The target was a hydrogenase maturation protease from Eubacteriales.

Target sequence: MDNKQRNPAYEIIILGLGNPLMSDDGIGVFVADELKKMEWPPQLLIIEVGTSVFYYLQEISQARHVIAIDAFQAGGNPGCVYRLDIEDVVDCPEQDAHGISLPGIVKLARSTTGFPEAITIYGVEPEKLDFGEGLTFTAKSAVPKLISLLKDDIQKLISYNQG

Starting minibinder sequence: MIRKLKIEDIDFDKPKEIVKSKPELKKKLQEDEELLEIFAELIIYSALRNGEYDVDGDFEELLDKVIEYIKENFFKN

The two are predicted to dock like this:
């Protein structure tokens, strides 16, 4: 913590994760694209990551807080939105076969710069994960709520006048 | 038909470029076997998540091969 860098280039990095060619697995990329159409302060970086988070190791290592957006099968109804705050990557929930990417990239990033300090994961329960372009109506219907929650988090974390 | 992912199917060009361009990362991957394993897993998961492949019960075997490929090809001049 009291090592190389105390002031990262970004207060928040938003990572849109997933494969847009696999139906609702594209929800993270879709939401990131929608967010990029809005106006944001320079402390926020939004990336449509897709499937290869390690390509963005440099950017992730320069952000205080990671917000990841992805499809997340937790047994709820399709379109259900989940939010998890994780400070330590060892406490990050692991999923079978697919659960290593976010904790792994954060561990790598921290080893170089000491950042990020915290992770928020937004998950949307998918309706369909088979090959197919575009989101189901159900997953797309979750997007306005998700964006509203993201705007609230961004405001709280980027307290420009309050430090 | 979904194919099983083999080391020959993995695109190592971009990961190699990342390591080459970041000497501090290269050093850490050489010094810390756990971090090297994580880096290798991220490469595999990127390939799997593209929807082109499956890794049945052979994940650990593929992981070992990817780690050895990185040691042989990413760290020498």
């Amino acid at each position: 913590m009291d090592n190389k860098q105390r002031n990262p280039a970004y207060e928040i990095i938003i990572l849109g994760l997933g494969n847009p060619l696999m139906s609702d697995d594209g929800i993270g990329v879709f939401v990131a694209d929608e967010l990029k159409k809005m106006e944001w302060p320079p402390q926020l970086l939004i990336i449509e990551v897709g499937t290869s988070v390690f390509y963005y190791l440099q950017e992730i290592s320069q952000a205080r807080h990671v917000i990841a957006i992805d499809a997340f099968q937790a047994g709820g109804n399709p379109g259900c939105v989940y939010r998890l705050d994780i400070e330590d990557v060892v406490d990050c929930p692991e999923q079978d076969a697919h659960g290593i990417s976010l904790p792994g990239i954060v561990k790598l990033a921290r080893s170089t710069t000491g950042f990020p300090e915290a992770i928020t994961i937004y998950g949307v329960e998918p309706e369909k994960l088979d090959f197919g372009e575009g989101l189901t109506f159900t997953a797309k219907s979750a997007v306005p709520k998700l964006i509203s929650l993201l705007k609230d988090d961004i405001q709280k974390l980027i307290s420009y006048n309050q430090g | 038909m979904i194919r099983k992912l083999k080391i020959e199917d993995i695109d190592f060009d971009k990961p190699k470029e990342i390591v080459k361009s970041k000497p501090e990362l290269k050093k850490k991957l050489q010094e810390d076997e756990e971090l090297l394993e994580i880096f290798a897993e991220l490469i595999i998961y990127s390939a799997l998540r593209n929807g082109e492949y499956d890794v049945d019960g052979d994940f650990e075997e593929l992981l070992d091969k990817v780690i050895e490929y990185i040691k042989e090809n990413f760290f020498k001049n």

Every structure and outcome described here was predicted by computation, and no affinity was measured.

The first mutant carried S46H, in the binder's third helix, where the serine lay against target S52 and hydrogen-bonded to it. On a first look, the mutation seemed neutral for predicted binding. The histidine bonded to the backbone of target T51 and rested on target F54, so one set of contacts had apparently been exchanged for another of similar worth. The starting sequence remained the working design.

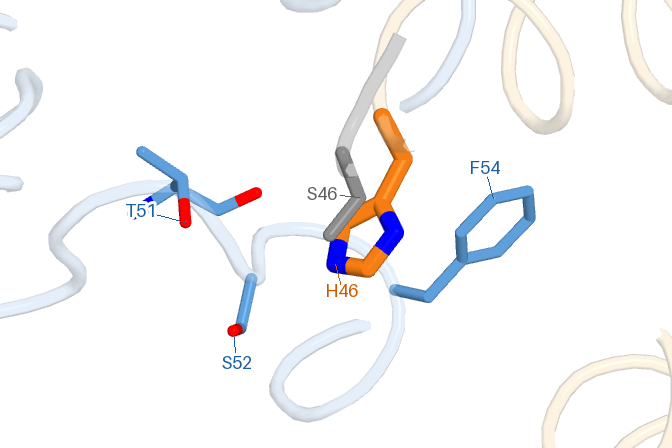
S46H is shown with the old side chain in gray, the new one in orange, and target T51, S52 and F54 in blue. The close-ups each come from a single predicted structure, whose polar contacts are dashed; the text follows the consensus of the predictions, so the two can differ.

E41V replaced a glutamate of the same helix that had no consistent contact with the target. This binder was expected to bind less avidly than the working design, and it could not be placed reliably on the target. No lost contact explained the result, although valine is a poorer helix former than glutamate.

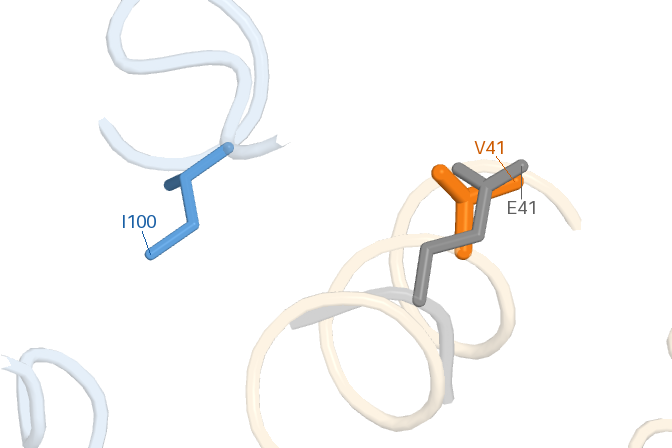
E41V is shown beside target I100.

E41G removed that side chain altogether. The prediction marked this mutant as probably looser than the working design, again without a dependable bound structure. Glycine and valine differ greatly in size, but neither favors a helix, which suggested that E41 served the interface indirectly by supporting the binder's fold.

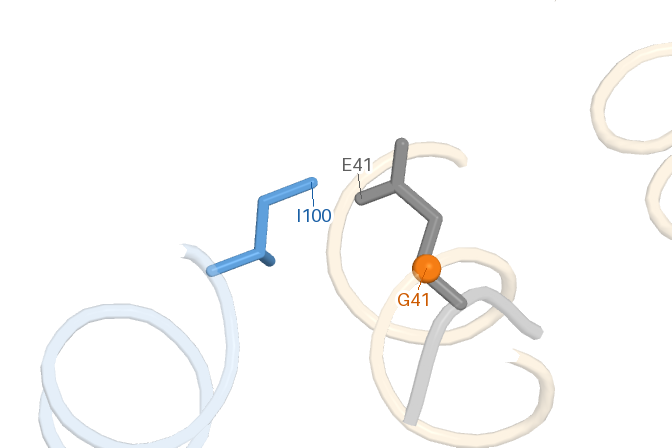
E41G is shown with target I100.

In the first helix, K14A shortened a lysine that leaned on target Y55. Modelled binding seemed unchanged. The alanine still reached that tyrosine, although binder S46 no longer lay against target S52. The lysine's length and charge evidently contributed little here.

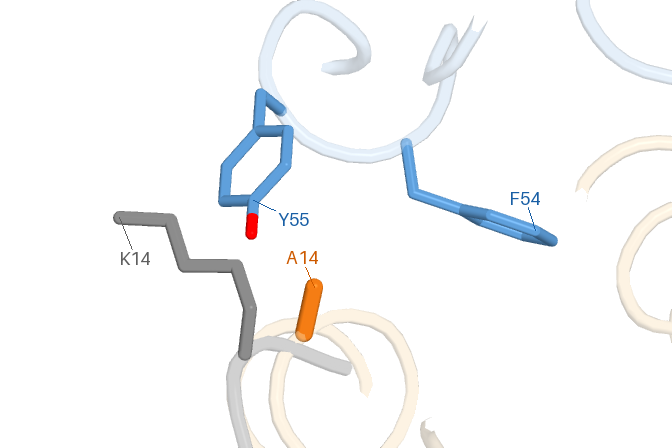
K14A is shown near target F54 and Y55.

Y45M exchanged a third-helix tyrosine, which rested on target I100, for a flexible nonpolar side chain. The mutant was predicted to bind about as avidly as the working design. Methionine only grazed target I100 and S101, so close packing by the ring was probably dispensable at this stage. Neither this mutation nor K14A was kept.

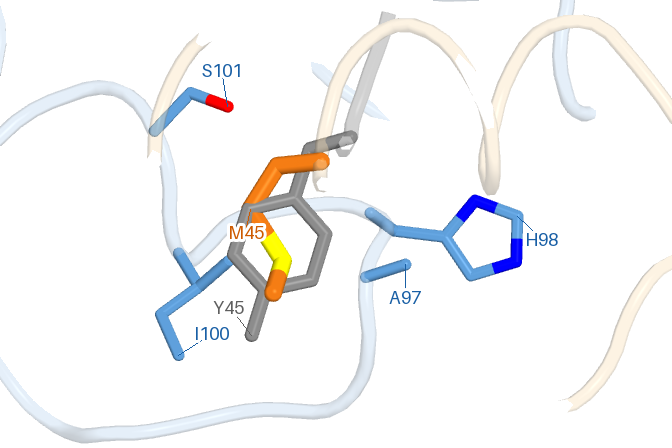
Y45M is shown with target A97, H98, I100 and S101.

L42M altered the middle of the third helix, where the leucine nestled among target F54, S101, G104 and I105. The computed complex was probably looser than that of the working design, and no trustworthy binding arrangement emerged. Since methionine is also hydrophobic, the site seemed to require leucine's compact, branched shape as well as its nonpolar character.

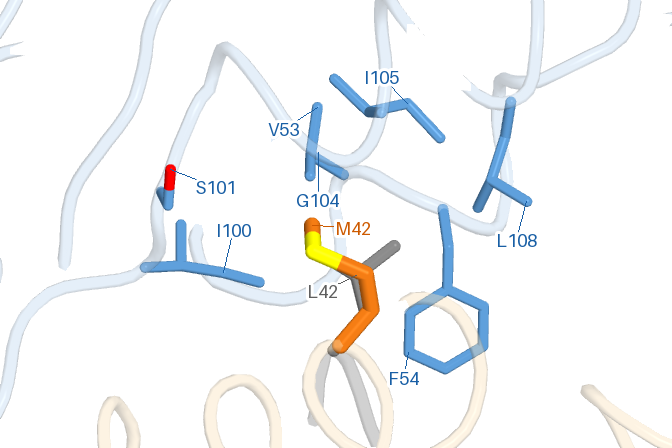
L42M is shown among target residues including F54, S101, G104 and I105.

E34R reversed a charge near the start of the third helix, where the glutamate formed a salt bridge with target K107. The mutation appeared to hurt predicted binding, and the binder's placement became uncertain. A likely reason was the loss of a negative partner for the target lysine, perhaps compounded by repulsion from the arginine.

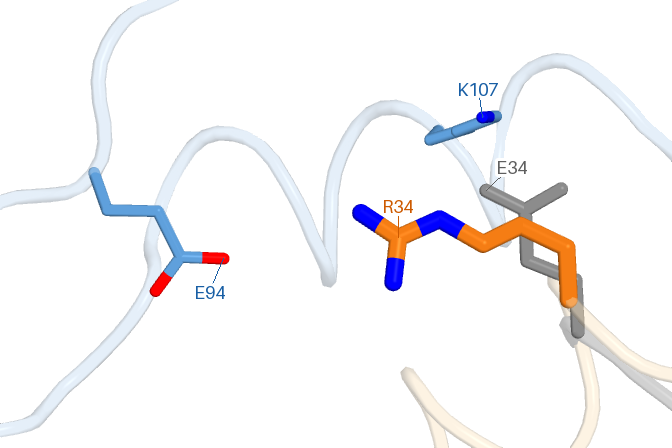
E34R is shown with target E94 and K107.

In the second helix, E24Q neutralized a glutamate that just brushed target T112. This binder was expected to bind more avidly than the working design. Glutamine made the same faint contact, while binder Y45 lost its packing against target I100, so the contacts did not explain the gain. Removing a negative charge from the rim of the interface may have helped. E24Q entered the working design.

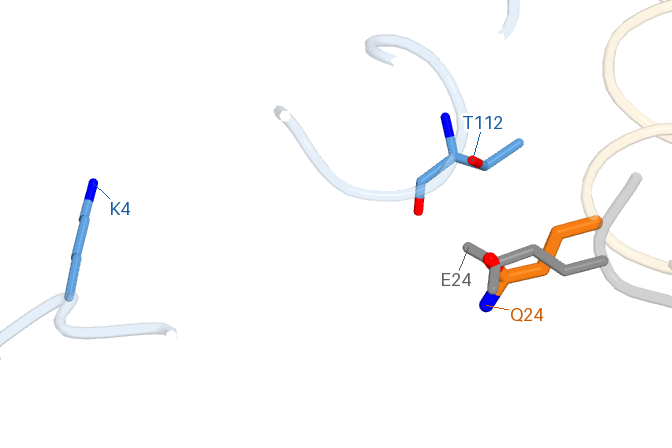
E24Q is shown with target K4 and T112.

K28R changed a second-helix lysine that lay against target S111 and hydrogen-bonded to its backbone. The prediction pointed to a looser complex than the working design formed. Arginine kept the positive charge but scarcely reached the serine, and the hydrogen bond was gone. Its broad, flat end group may have fitted this spot less well than lysine's small amino group.

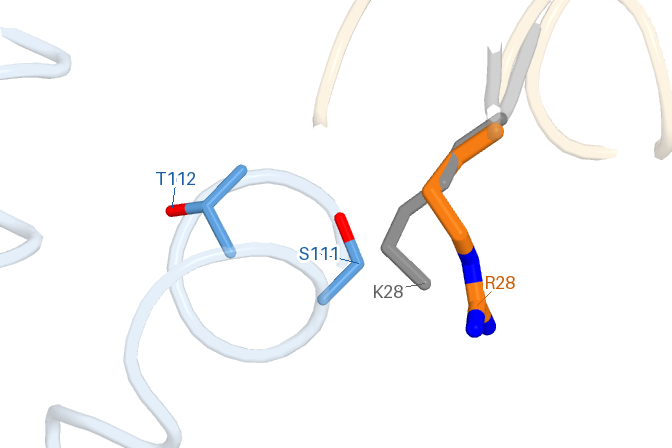
K28R is shown beside target S111 and T112.

K22M lay in the loop between the first two helices, where the lysine hydrogen-bonded to target Q58. The mutation seemed to help predicted binding greatly. Methionine packed against target L57 and Q58, binder L25 gained contact with target L108 and T112, and binder R49 bonded to target S101. Hydrogen bonds from binder K28, S46 and R49 to target S111, T51 and N19, respectively, were lost. Better burial of the target's leucines probably outweighed these losses, and K22M was carried forward with E24Q.

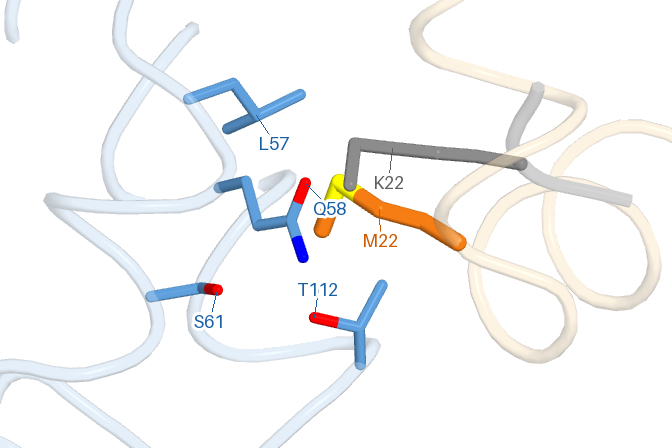
K22M is shown with target L57, Q58, S61 and T112.

L35K put a charge in place of a third-helix leucine that rested on target K107 and L108. The mutant was predicted to bind less avidly than the working design. The lysine retained only the contact with target L108, while binder L25 lost touch with that leucine and binder R49 lost its bond to target S101. A positive group was presumably ill suited to a nonpolar patch bordered by another lysine.

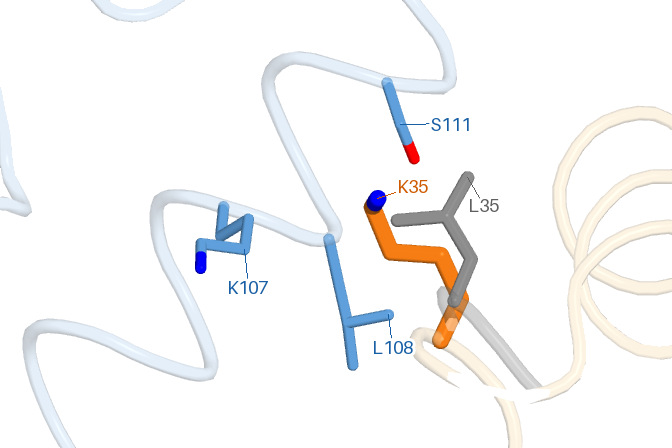
L35K is shown with target K107, L108 and S111.

Q24R revisited the second helix, where the glutamine now packed against target T112. In the prediction, this mutant was probably indistinguishable from the working design. Arginine kept the packing and added a hydrogen bond to the threonine's backbone. Binder S46 and R49 regained contacts, but binder L25 lost target L108, and binder F39 and L42 lost target F54. The gains and losses may have cancelled, and Q24 stayed.

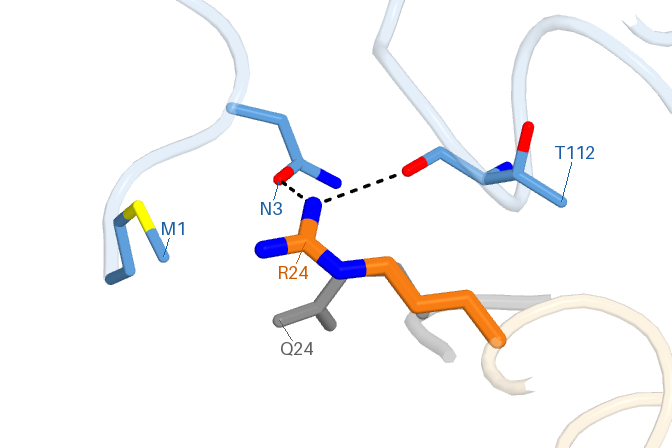
Q24R is shown with target M1, N3 and T112.

S46Y enlarged a third-helix serine that by now only skimmed target S52, F54 and Y55. The mutation appeared to help modelled binding. Tyrosine packed against target S52, F54 and S101, and hydrogen-bonded to S101 and to the backbone of V53 and F54. Binder I18 and L35 reached target L57 and S111, respectively, and binder Y45 bonded to the backbone of target A97, although binder R49 gave up its bond to target S101. Histidine had brought no benefit here in the starting design, so tyrosine's longer reach and terminal hydroxyl may have mattered more than a ring alone. S46Y joined the working design.

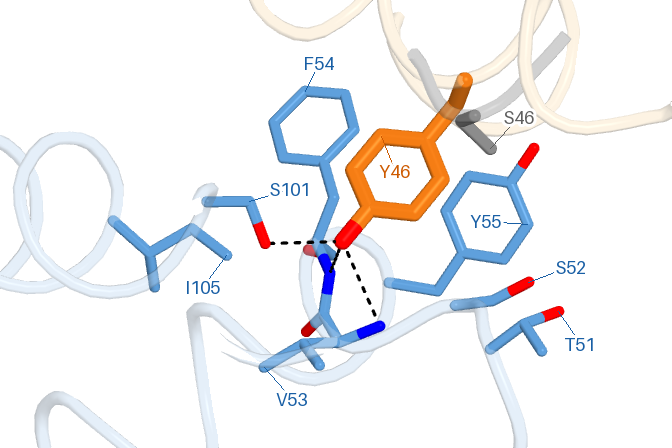
S46Y is shown among target residues including S52, V53, F54 and S101.

K28E reversed the charge of the second-helix lysine, which still lay against target S111. This binder was expected to bind far less avidly than the working design, and no reliable complex could be modelled. Together with the milder penalty for arginine earlier, the result suggested that both charge and shape mattered at this position.

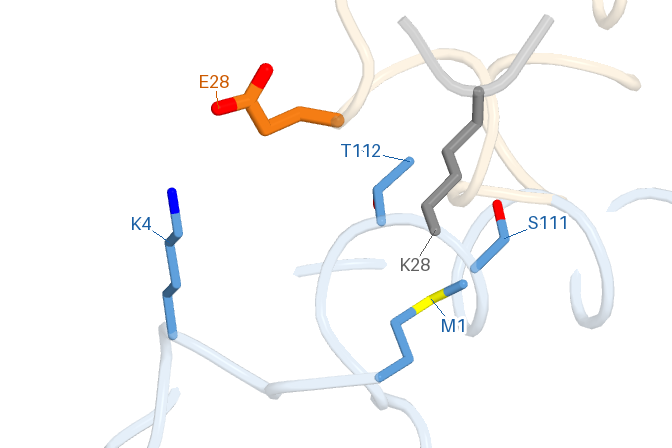
K28E, laid onto the earlier design's pose, is shown with target M1, K4, S111 and T112.

K28H replaced the same lysine, beside target S111, with a shorter and largely neutral ring. The prediction marked the complex as probably much looser than that of the working design. Histidine bonded to the backbone of target S111 and touched target T112, while binder S21 lost a hydrogen bond to target Q58. These contacts hardly accounted for so large a decline. None of the replacements at position 28 had combined a slender chain with a positive tip, which may have been what the site required.

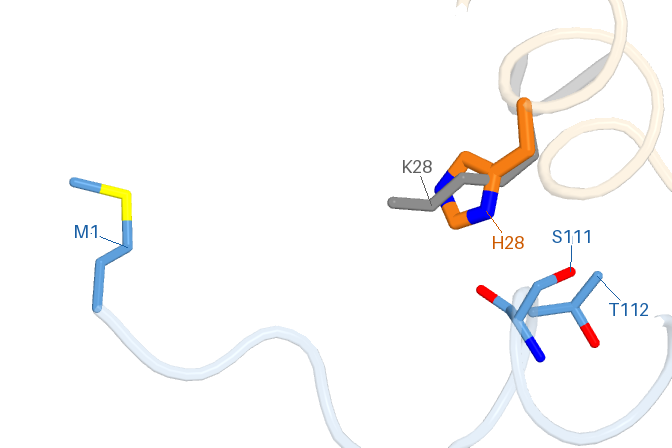
K28H is shown with target M1, S111 and T112.

L42K introduced a charge where the third-helix leucine sat against target F54, S101 and I105. It seemed to hurt predicted binding severely. Lysine reached all of these and target G104 too, but binder L35 lost target S111, and binder Y45 lost target A97 and I100. The probable cost was that of stripping water from a charged group in a largely nonpolar site, which close contact alone could not repay.

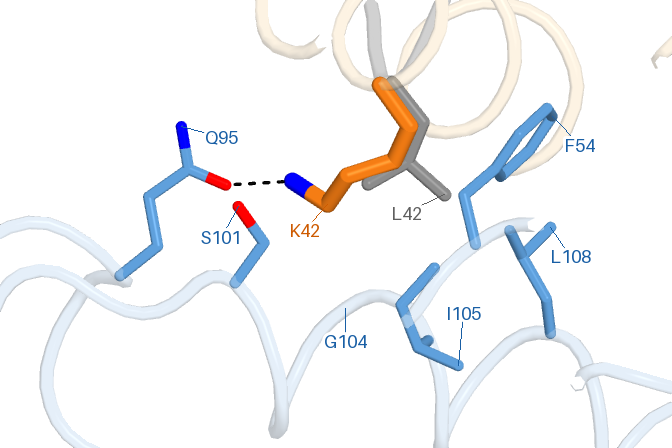
L42K is shown among target residues including F54, S101, G104 and I105.

L35S substituted a small polar residue for the third-helix leucine that now spanned target K107, L108 and S111. The mutant was expected to bind less avidly than the working design. Serine made only glancing contact with target L108 and S111. Binder Q24 and L25 lost target T112, and binder I38 lost target L108, although L25 gained target L57. As with lysine, the loss of a nonpolar side chain here apparently unsettled the neighboring packing.

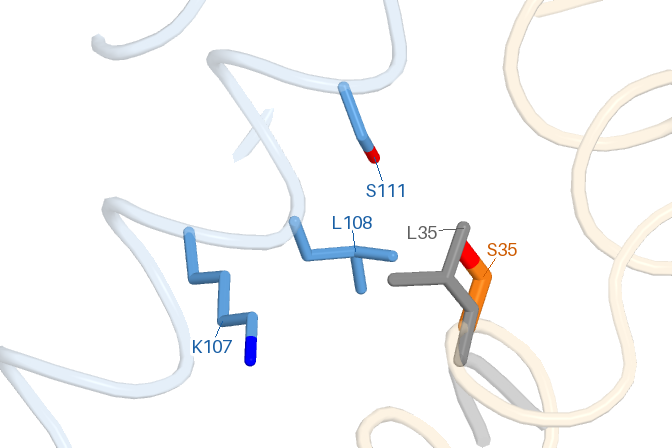
L35S is shown beside target K107, L108 and S111.

M22T shortened the loop residue that lay across target L57 and Q58. The computed complex was probably far looser than that of the working design. Threonine left both partners and merely brushed target T112. Binder I18 lost target Y55 and L57, and binder S21 lost its bond to target Q58, while extra packing by binder L42 and Y46 did not compensate. Lysine had been long but charged and threonine was short and polar, so the position seemed to need both reach and hydrophobicity.

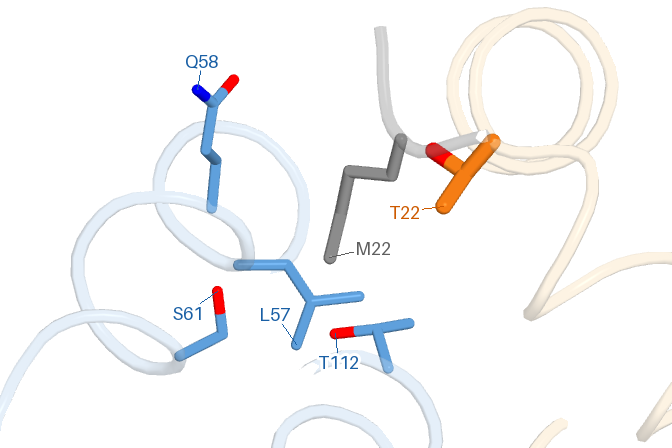
M22T is shown with target L57, Q58, S61 and T112.

E34I placed a nonpolar residue early in the third helix, where the glutamate was now only lightly in touch with target K107. The mutation appeared to weaken predicted binding. Isoleucine found no lasting partner, and binder Y45 traded its bond to the backbone of target A97 for contact with target G99. Since arginine had also been unfavorable, the glutamate may have offered a useful attraction to the target lysine even without a close salt bridge.

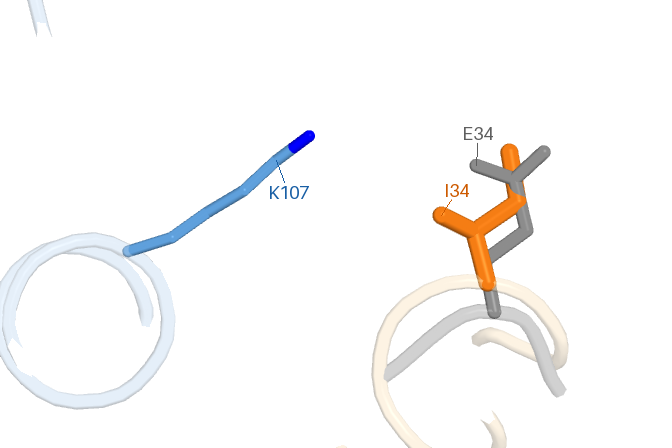
E34I is shown beside target K107.

The best design overall combined E24Q, K22M and S46Y. It was predicted to bind far better than the starting minibinder, and its interface was modelled with confidence.

Final sequence: MIRKLKIEDIDFDKPKEIVKSMPQLKKKLQEDEELLEIFAELIIYYALRNGEYDVDGDFEELLDKVIEYIKENFFKN

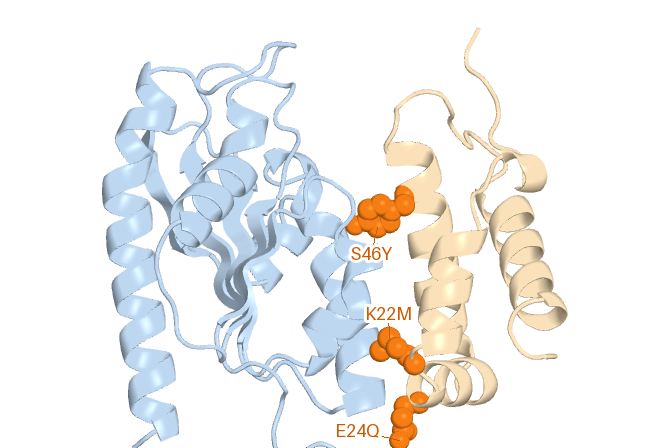
The whole final complex is shown with the target in pale blue, the binder in pale orange, and the side chains introduced by E24Q, K22M and S46Y as orange spheres.

Taken together, the predictions favored a binder that covered the target's hydrophobic surface around F54, L57, I105 and L108 with well-fitting nonpolar side chains. The binder's third helix supplied most of these through L35, I38, F39, L42 and I43, supported by P15 and I18 in the first helix. Leucine was preferred to every alternative tried at positions 35 and 42. Position 22 favored a long nonpolar side chain that reached target L57 and Q58, and position 46 favored a tyrosine that could both pack against target F54 and hydrogen-bond nearby.

Around this core, the predictions favored a binder with lysine at 28, glutamate at 34 near target K107, and glutamate at 41 despite its lack of a steady partner. Position 24 did better with glutamine than glutamate and accepted arginine, while alanine at 14 and methionine at 45 were tolerated in the starting design. The changes to avoid were those that replaced K28, E34 or E41, made position 35 polar, or reshaped position 42. The heaviest predicted penalties came from lysine at 42, threonine at 22, and glutamate or histidine at 28.